Single edits to a minibinder against a phage replisome organiser domain

The starting design was a 71-residue minibinder that sat against its target with two helices and a strand. The target was a phage replisome organiser N-terminal domain-containing protein from Bacillota. All structures and outcomes described here were computed, and none was measured in an experiment.

Target sequence: MKDIFWIKLDSGFYQNRKIRKIVQSENGYVKVAVWINLLCIAGNTNDNGLLFFSSKEPYSVELLAEEMRLSEDFIRESIALFEKREMIEIENNVWAIKNWEKYQNIGKMAAVREYNKMKKREERARRKESLALRNLSKTSPKSQATE

Starting design: GFSFRFSPKQQEYLADLIEFVARMFKELKRLKKKGKLSDDQVKNLARLALRLLQAFLEDDGDYIYIPFPRR

Structure prediction before any mutation:
């Protein structure tokens, strides 16, 4: 069975004071996409918000720019802005999401909700696939020819 | 079952989130015109924006939960 991880993001995140400051910058909405990608990286690293490319190699401007196919200058600008706004901290060239535990603190009640949501998504996916197969059968002239 | 109602947070934030996504697409187009993004990059970033919207609509509205596979 595949391991699937979730990051959580406040539903009103774009009204957050720090996010609003990011979107005011040049191409700031794309910088928010960089921010969300950093959250996913921290989730995958699974080490208290640290941002590692591999077990011994922290992310760098160069690695992130190559991965996202954005210029190094754009990534450098984005990282500097996130640091200025105290969204990340950088120590000894290791990047970390500030307040990671607070952002991703999922208690027992949240874990139960996540399990239920995952089951609902699986059920919707099965129904959508089943419905699509029925619609193909009703509208495809070839369905008769293959029997 | 399909739920026919939005949570209070979904009702409050849906239009603003759609606007946010639309503005991100406009910036992606602008960066592509300047030669700063490839077609693949535009598609990848657009998929991220659409995942955000899809997760918002599928959850109960307090938080957006973005799934990703472990590397």
């Amino acid at each position: 069975m595949k391991d699937i991880f979730w990051i959580k993001l406040d539903s009103g995140f774009y009204q957050n004071r720090k996010i609003r400051k990011i979107v005011q910058s040049e191409n700031g909405y794309v910088k928010v996409a960089v921010w969300i990608n950093l959250l996913c990286i921290a989730g995958n690293t699974n080490d208290n918000g640290l941002l590692f490319f591999s077990s011994k190699e922290p992310y760098s401007v160069e690695l992130l720019a190559e991965e996202m196919r954005l210029s190094e200058d754009f990534i450098r600008e984005s990282i500097a802005l996130f640091e200025k706004r105290e969204m990340i901290e950088i120590e000894n060239n290791v990047w970390a999401i500030k307040n990671w535990e607070k952002y991703q603190n999922i208690g027992k009640m949240a874990a139960v909700r996540e399990y239920n949501k995952m089951k609902k998504r699986e059920e919707r996916a099965r129904r959508k696939e089943s419905l699509a197969l029925r619609n193909l059968s009703k509208t495809s002239p070839k369905s008769q020819a293959t029997e | 079952g399909f739920s026919f109602r939005f949570s209070p947070k979904q009702q409050e934030y849906l239009a603003d989130l759609i606007e946010f996504v639309a503005r991100m697409f406009k910036e992606l187009k602008r960066l592509k015109k300047k030669g700063k993004l490839s077609d693949d990059q535009v598609k990848n970033l657009a998929r991220l924006a659409l995942r955000l919207l899809q997760a918002f609509l599928e959850d109960d509205g307090d938080y957006i939960y973005i799934p990703f596979p472990r590397r």

The binder's first helix ran along the target from Ser11 and Tyr14 to Tyr29 and Val30, and its second helix faced the target's Ala33 and Ile36. Near its C-terminus, the binder formed backbone hydrogen bonds with a target strand at Phe5, Ile7 and Leu9. Each mutant carried one edit and was compared with the best design so far.

The first mutant changed Ile66 to Tyr in the binder's strand, where the isoleucine lay against the target's Ile7 and shared backbone hydrogen bonding with it. Predicted affinity increased greatly, and this became the best design so far. The tyrosine kept those interactions and also reached the target's Ile36 and Cys40, while the binder's Pro69 gained a backbone hydrogen bond to target Asn44. The longer aromatic side chain probably filled hydrophobic space between the target's strand and helix that isoleucine could not reach.

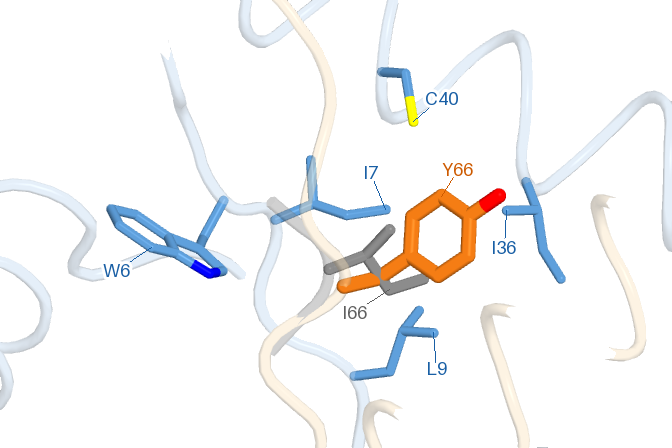
Ile66 to Tyr near target Trp6, Ile7, Leu9, Ile36 and Cys40, with the old side chain gray, the new one orange and target residues blue. The close-ups each come from a single predicted structure, whose polar contacts are dashed; only those that persist from model to model count as bonds in the text.

The next edit was Glu58 to Tyr, in the second helix. In the Tyr66 design, this glutamate had no lasting contact with the target. The edit was expected to hurt and was dropped. The new ring rested on target Trp6, but the binder's Glu27 lost its hydrogen bond to target Gly28, and other contacts along the first helix changed. The added aromatic contact may not have compensated for these shifts.

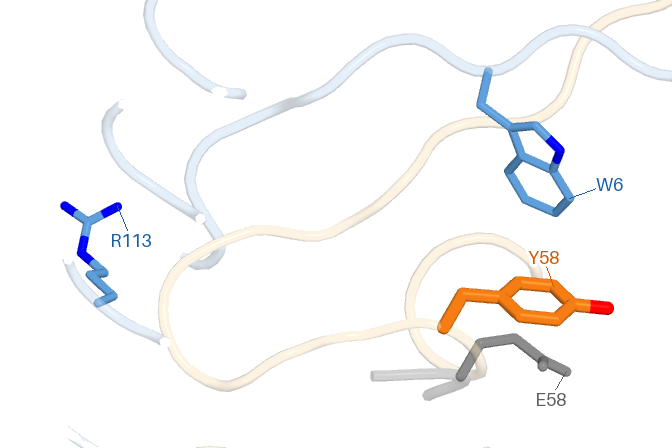
Glu58 to Tyr, with target Trp6 and Arg113.

Also in the second helix, the binder's Leu52 touched the target's Phe13. Changing Leu52 to Glu brought a large decrease in predicted affinity, and the leucine was kept. The mutant could not be placed reliably on the target. A carboxylate is costly to remove from water, and this hydrophobic site probably offered it nothing in return.

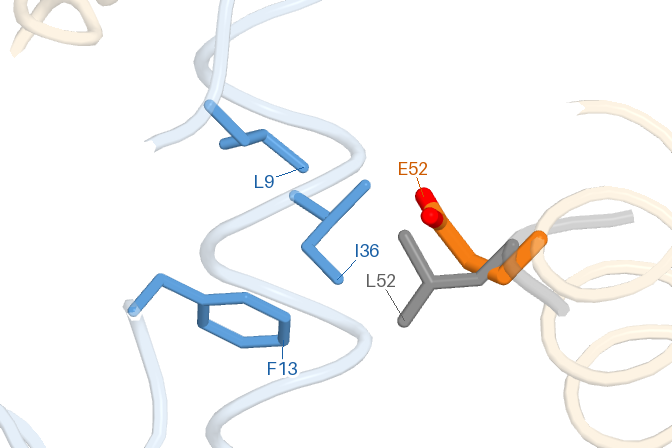
Leu52 to Glu, laid onto the earlier design's pose, with target Leu9, Phe13 and Ile36.

Arg70 to Lys altered the binder's tail, where the arginine lay against target Phe5 and bonded backbone to backbone with target Asp3. Predicted affinity was essentially unchanged, so the arginine stayed. Lysine preserved both interactions, which suggested that either long, positively charged side chain could serve here.

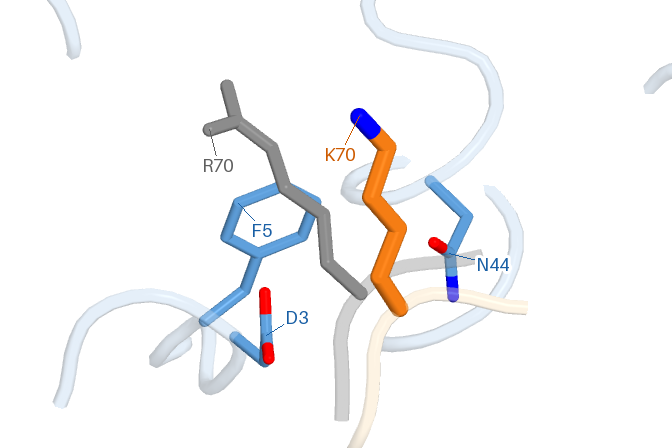
Arg70 to Lys, with the old binder laid onto the new pose, beside target Asp3, Phe5 and Asn44.

In the first helix, the binder's Leu31 leaned on target Asn27. An edit of Leu31 to Tyr was expected to hurt considerably and was not retained. The tyrosine still touched Asn27 and extended to the target's Leu70 and Phe74, while the binder's Phe20 lost touch with target Phe13. The contacts gave no clear explanation, but reaching more of the target had not improved the prediction.

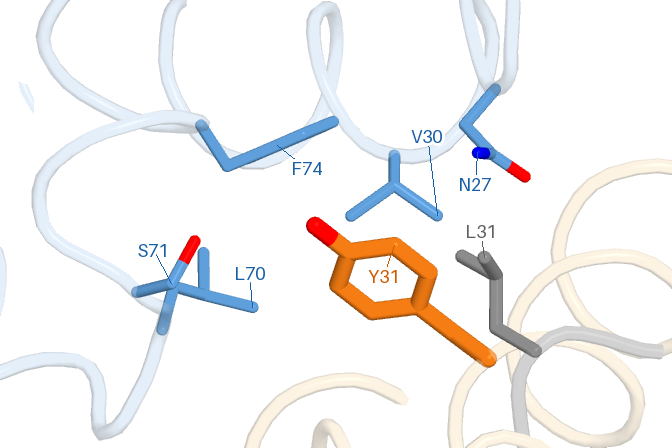
Leu31 to Tyr, with target Asn27, Val30, Leu70, Ser71 and Phe74.

The neighboring edit, Arg30 to Ala, shortened a binder side chain that only grazed target Asn27. It was expected neither to help nor to hurt, and the best design so far stood. The alanine made no persistent contact with the target, so the arginine had probably contributed little to the interface.

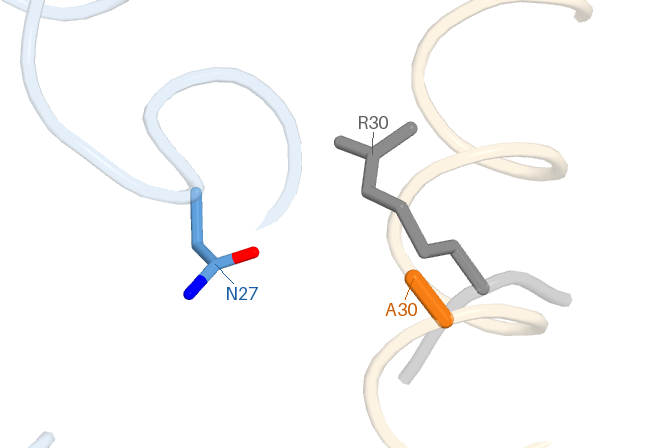
Arg30 to Ala, with target Asn27.

Another mutant changed Leu31 to His, putting a polar ring where the leucine had met target Asn27. Predicted affinity fell sharply, and the edit was discarded. Histidine formed a hydrogen bond with Asn27, but the binder's Glu27 lost its bond to target Gly28, and the binder's Leu28 came away from target Val30. A new hydrogen bond at an exposed edge competes with water and may have been worth little.

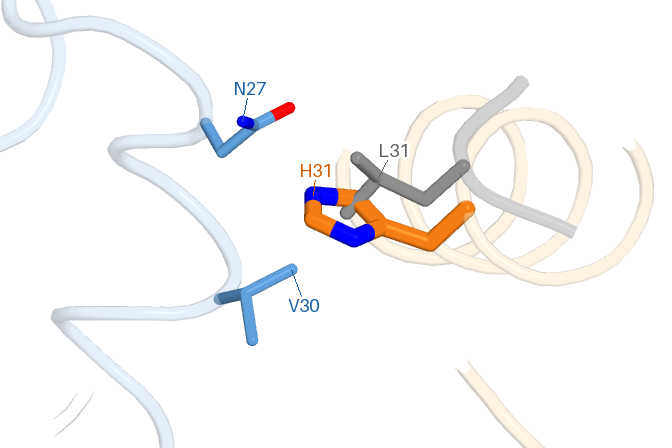
Leu31 to His, with target Asn27 and Val30.

Leu31 to Ile kept the size and hydrophobicity of the side chain next to target Asn27 and moved only its branch point. The decrease in predicted affinity was large, so leucine remained. Isoleucine touched the target's Asn27 and Val30, and the contacts did not account for the result. Branching close to the backbone suits a helix less well, and leucine's particular shape may have mattered.

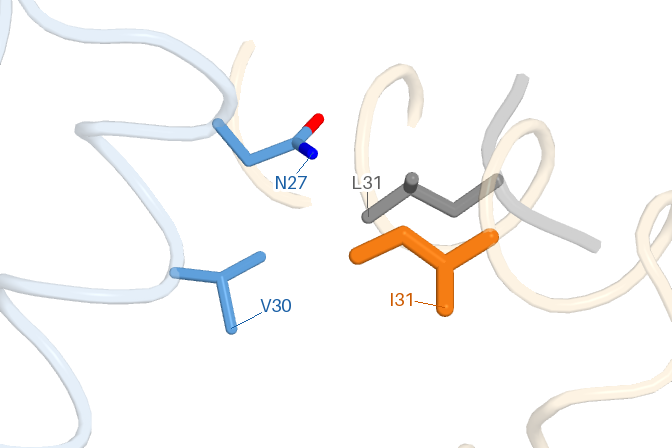
Leu31 to Ile, with target Asn27 and Val30.

One helical turn earlier, the binder's Glu27 lay against target Asn27 and Tyr29 and hydrogen bonded to the backbone of Gly28, Tyr29 and Val30. Trimming Glu27 to Ala was expected to hurt severely, and the glutamate was kept. Alanine lost the hydrogen bonds and only brushed Tyr29 and Val30. These target residues begin a helix, whose free backbone NH groups and partial positive charge suit a carboxylate. The glutamate therefore probably anchored the binder by capping that helix.

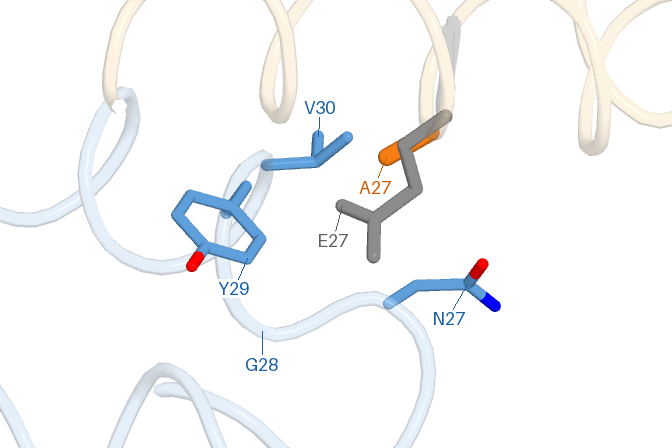
Glu27 to Ala, with target Asn27, Gly28, Tyr29 and Val30.

Back in the strand, Tyr66 to Ser replaced the ring that spanned the target's Ile7, Ile36 and Cys40. Predicted affinity decreased steeply, and Tyr66 stayed in place. Serine had only a faint contact with target Phe5, the backbone pairing with Ile7 at this position was gone, and the binder shifted on the target. Taken with the isoleucine result, this suggested that the site needed a large ring to fill it and that a hydroxyl alone could not substitute.

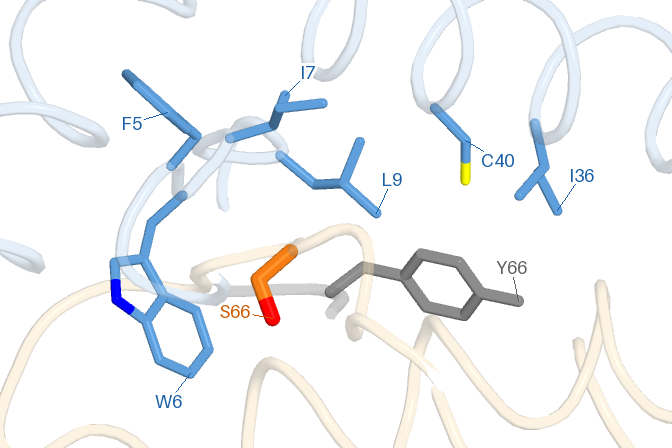
Tyr66 to Ser, with target Phe5, Trp6, Ile7, Leu9, Ile36 and Cys40.

Glu27 to Lys reversed the charge of the binder side chain that bonded to the target backbone from Gly28 to Val30. This edit was expected to hurt badly and was set aside. No dependable binding arrangement emerged. Lysine cannot accept hydrogen bonds through its charged amine, so, like alanine, it presumably left the helix uncapped, and its charge was ill suited to that helix end.

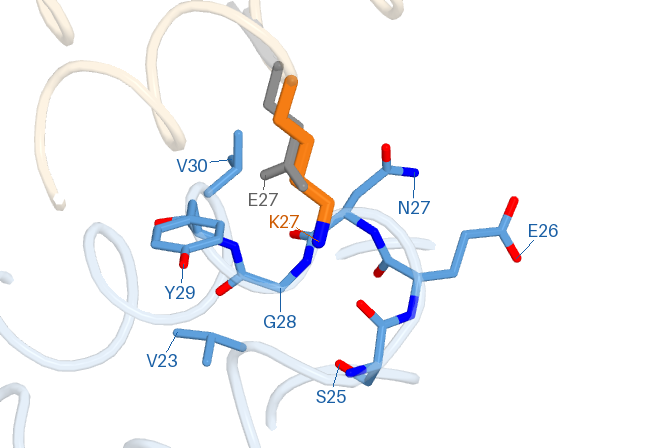
Glu27 to Lys, laid onto the earlier design's pose, with target Val23 and Ser25 through Val30.

Leu31 to Trp placed the largest side chain at the binder position beside target Asn27. A large drop in predicted affinity followed, and the best design so far was unchanged. Tryptophan contacted the target's Asn27, Val30 and Phe74, while the binder's Leu28 lost Val30 and its Phe20 and Ile64 lost target Phe13. Aromatic, polar and beta-branched replacements had all fared poorly here, implying a specific preference for leucine that its modest target contact did not explain.

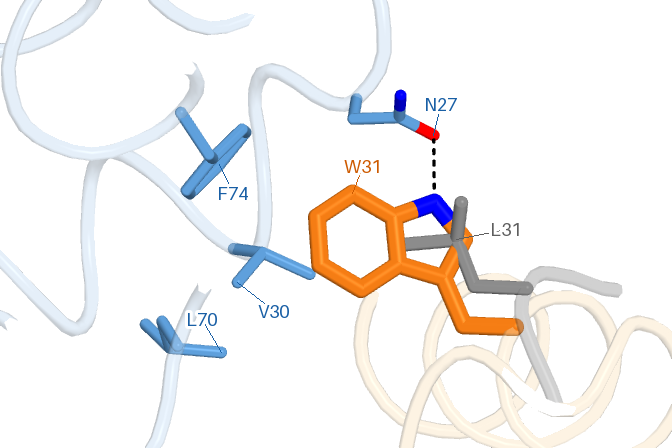
Leu31 to Trp, with target Asn27, Val30, Leu70 and Phe74.

The edit Phe56 to Tyr added a hydroxyl to a ring in the second helix that lightly touched target Ser11. Predicted affinity decreased, and phenylalanine was retained. The tyrosine hydrogen bonded to the backbone of Ser11 and contacted the target's Ser11, Phe13 and Tyr14, but the binder's Phe20 and Ile64 no longer reached Phe13. The hydroxyl may have crowded this patch, or cost more to bury than its bond returned.

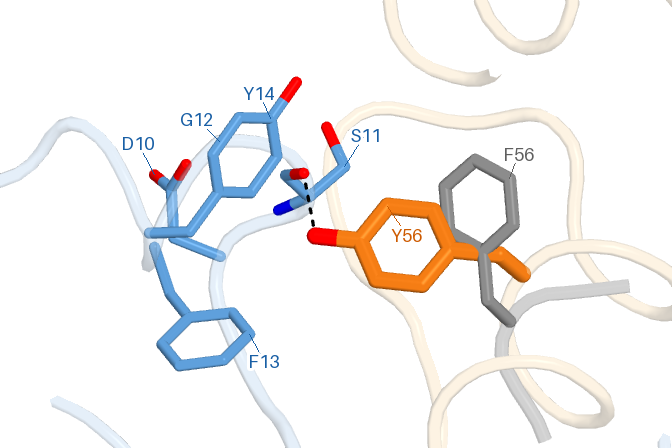
Phe56 to Tyr, with target Asp10, Ser11, Gly12, Phe13 and Tyr14.

In the middle of the first helix, the binder's Met24 rested against the target's Tyr29 and Ala33. Changing Met24 to Leu increased predicted affinity, and the mutant became the best design so far, carrying both Leu24 and Tyr66. Leucine kept Tyr29 and touched Val30 in place of Ala33. Elsewhere, the binder's Leu17 gained target Phe13 and its Glu19 gained target Tyr14, although some other contacts were lost. Leucine is less flexible than methionine and may have settled onto this hydrophobic surface at a lower entropic cost.

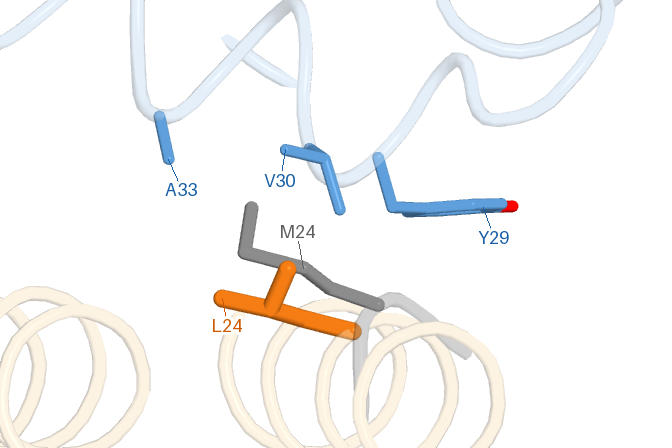
Met24 to Leu, with target Tyr29, Val30 and Ala33.

Arg23 to Pro changed the adjacent binder residue, whose side chain lay along target Tyr29. The edit was expected to hurt a great deal and was not carried forward. The mutant's position on the target could not be predicted with confidence. Proline lacks the backbone NH needed within a helix, so it probably distorted the segment bearing Phe20, Leu24 and Glu27. The result thus said little about the value of the arginine side chain itself.

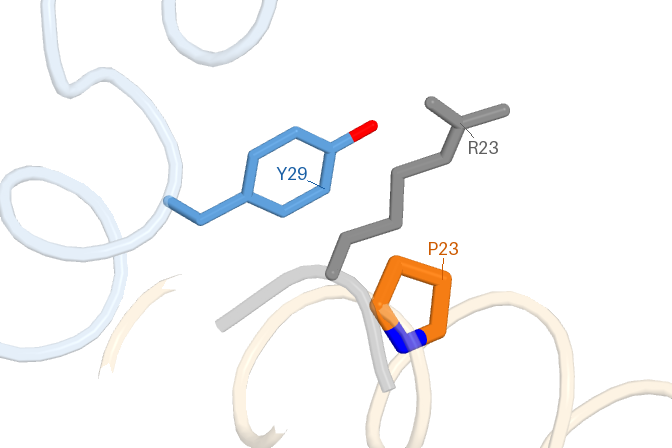
Arg23 to Pro, laid onto the earlier design's pose, with target Tyr29.

On the same helix, Phe20 to Gln replaced a binder ring that sat among the target's Tyr14, Tyr29 and Val32. Predicted affinity decreased by a wide margin, and Phe20 was kept. No reliable model of the complex was obtained. A flexible polar amide was probably a poor substitute for a ring in this aromatic, hydrophobic site.

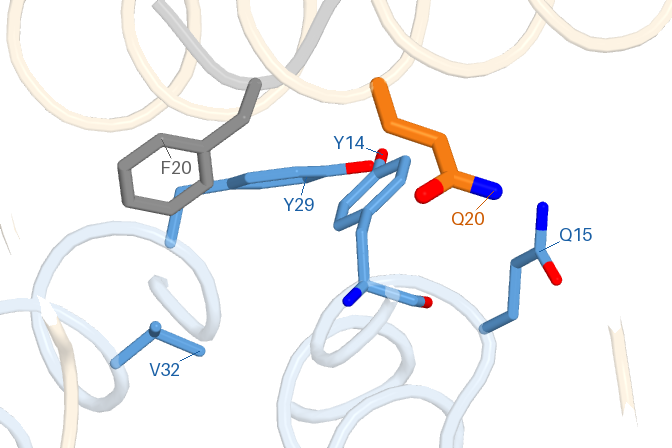
Phe20 to Gln, laid onto the earlier design's pose, with target Tyr14, Gln15, Tyr29 and Val32.

The best design overall combined Ile66 to Tyr with Met24 to Leu. Its predicted affinity was far higher than that of the starting design, and its interface was modelled with confidence.

Final design: GFSFRFSPKQQEYLADLIEFVARLFKELKRLKKKGKLSDDQVKNLARLALRLLQAFLEDDGDYIYYPFPRR

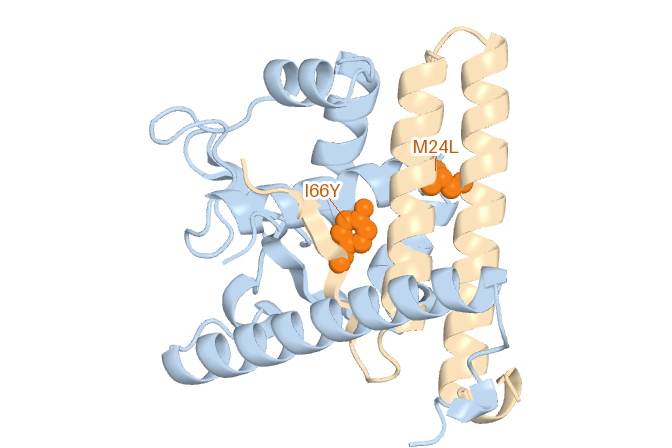
The whole final complex, with the target pale blue, the binder pale orange and the side chains that differ from the start as orange spheres.

For this target, the predictions favored a binder strand paired with the target's strand, with a large aromatic side chain at binder position 66 reaching Ile7, Ile36 and Cys40. Along the binder's first helix, they favored an aromatic ring at 20 among target Tyr14, Tyr29 and Val32, leucine at 24 against Tyr29 and Val30, a carboxylate at 27 capping the target helix at Gly28, and leucine specifically at 31. In the second helix, they favored a hydrophobic residue at 52 facing target Phe13 and Ile36, and phenylalanine over tyrosine at 56. Binder positions 30 and 70 tolerated the edits tried.

The predictions argued against polar or charged side chains at the hydrophobic sites, loss of the capping carboxylate, and proline within the first helix. They also disfavored the new rings or hydroxyl tried at binder positions 31, 56 and 58, where added contacts came with lower predicted affinity.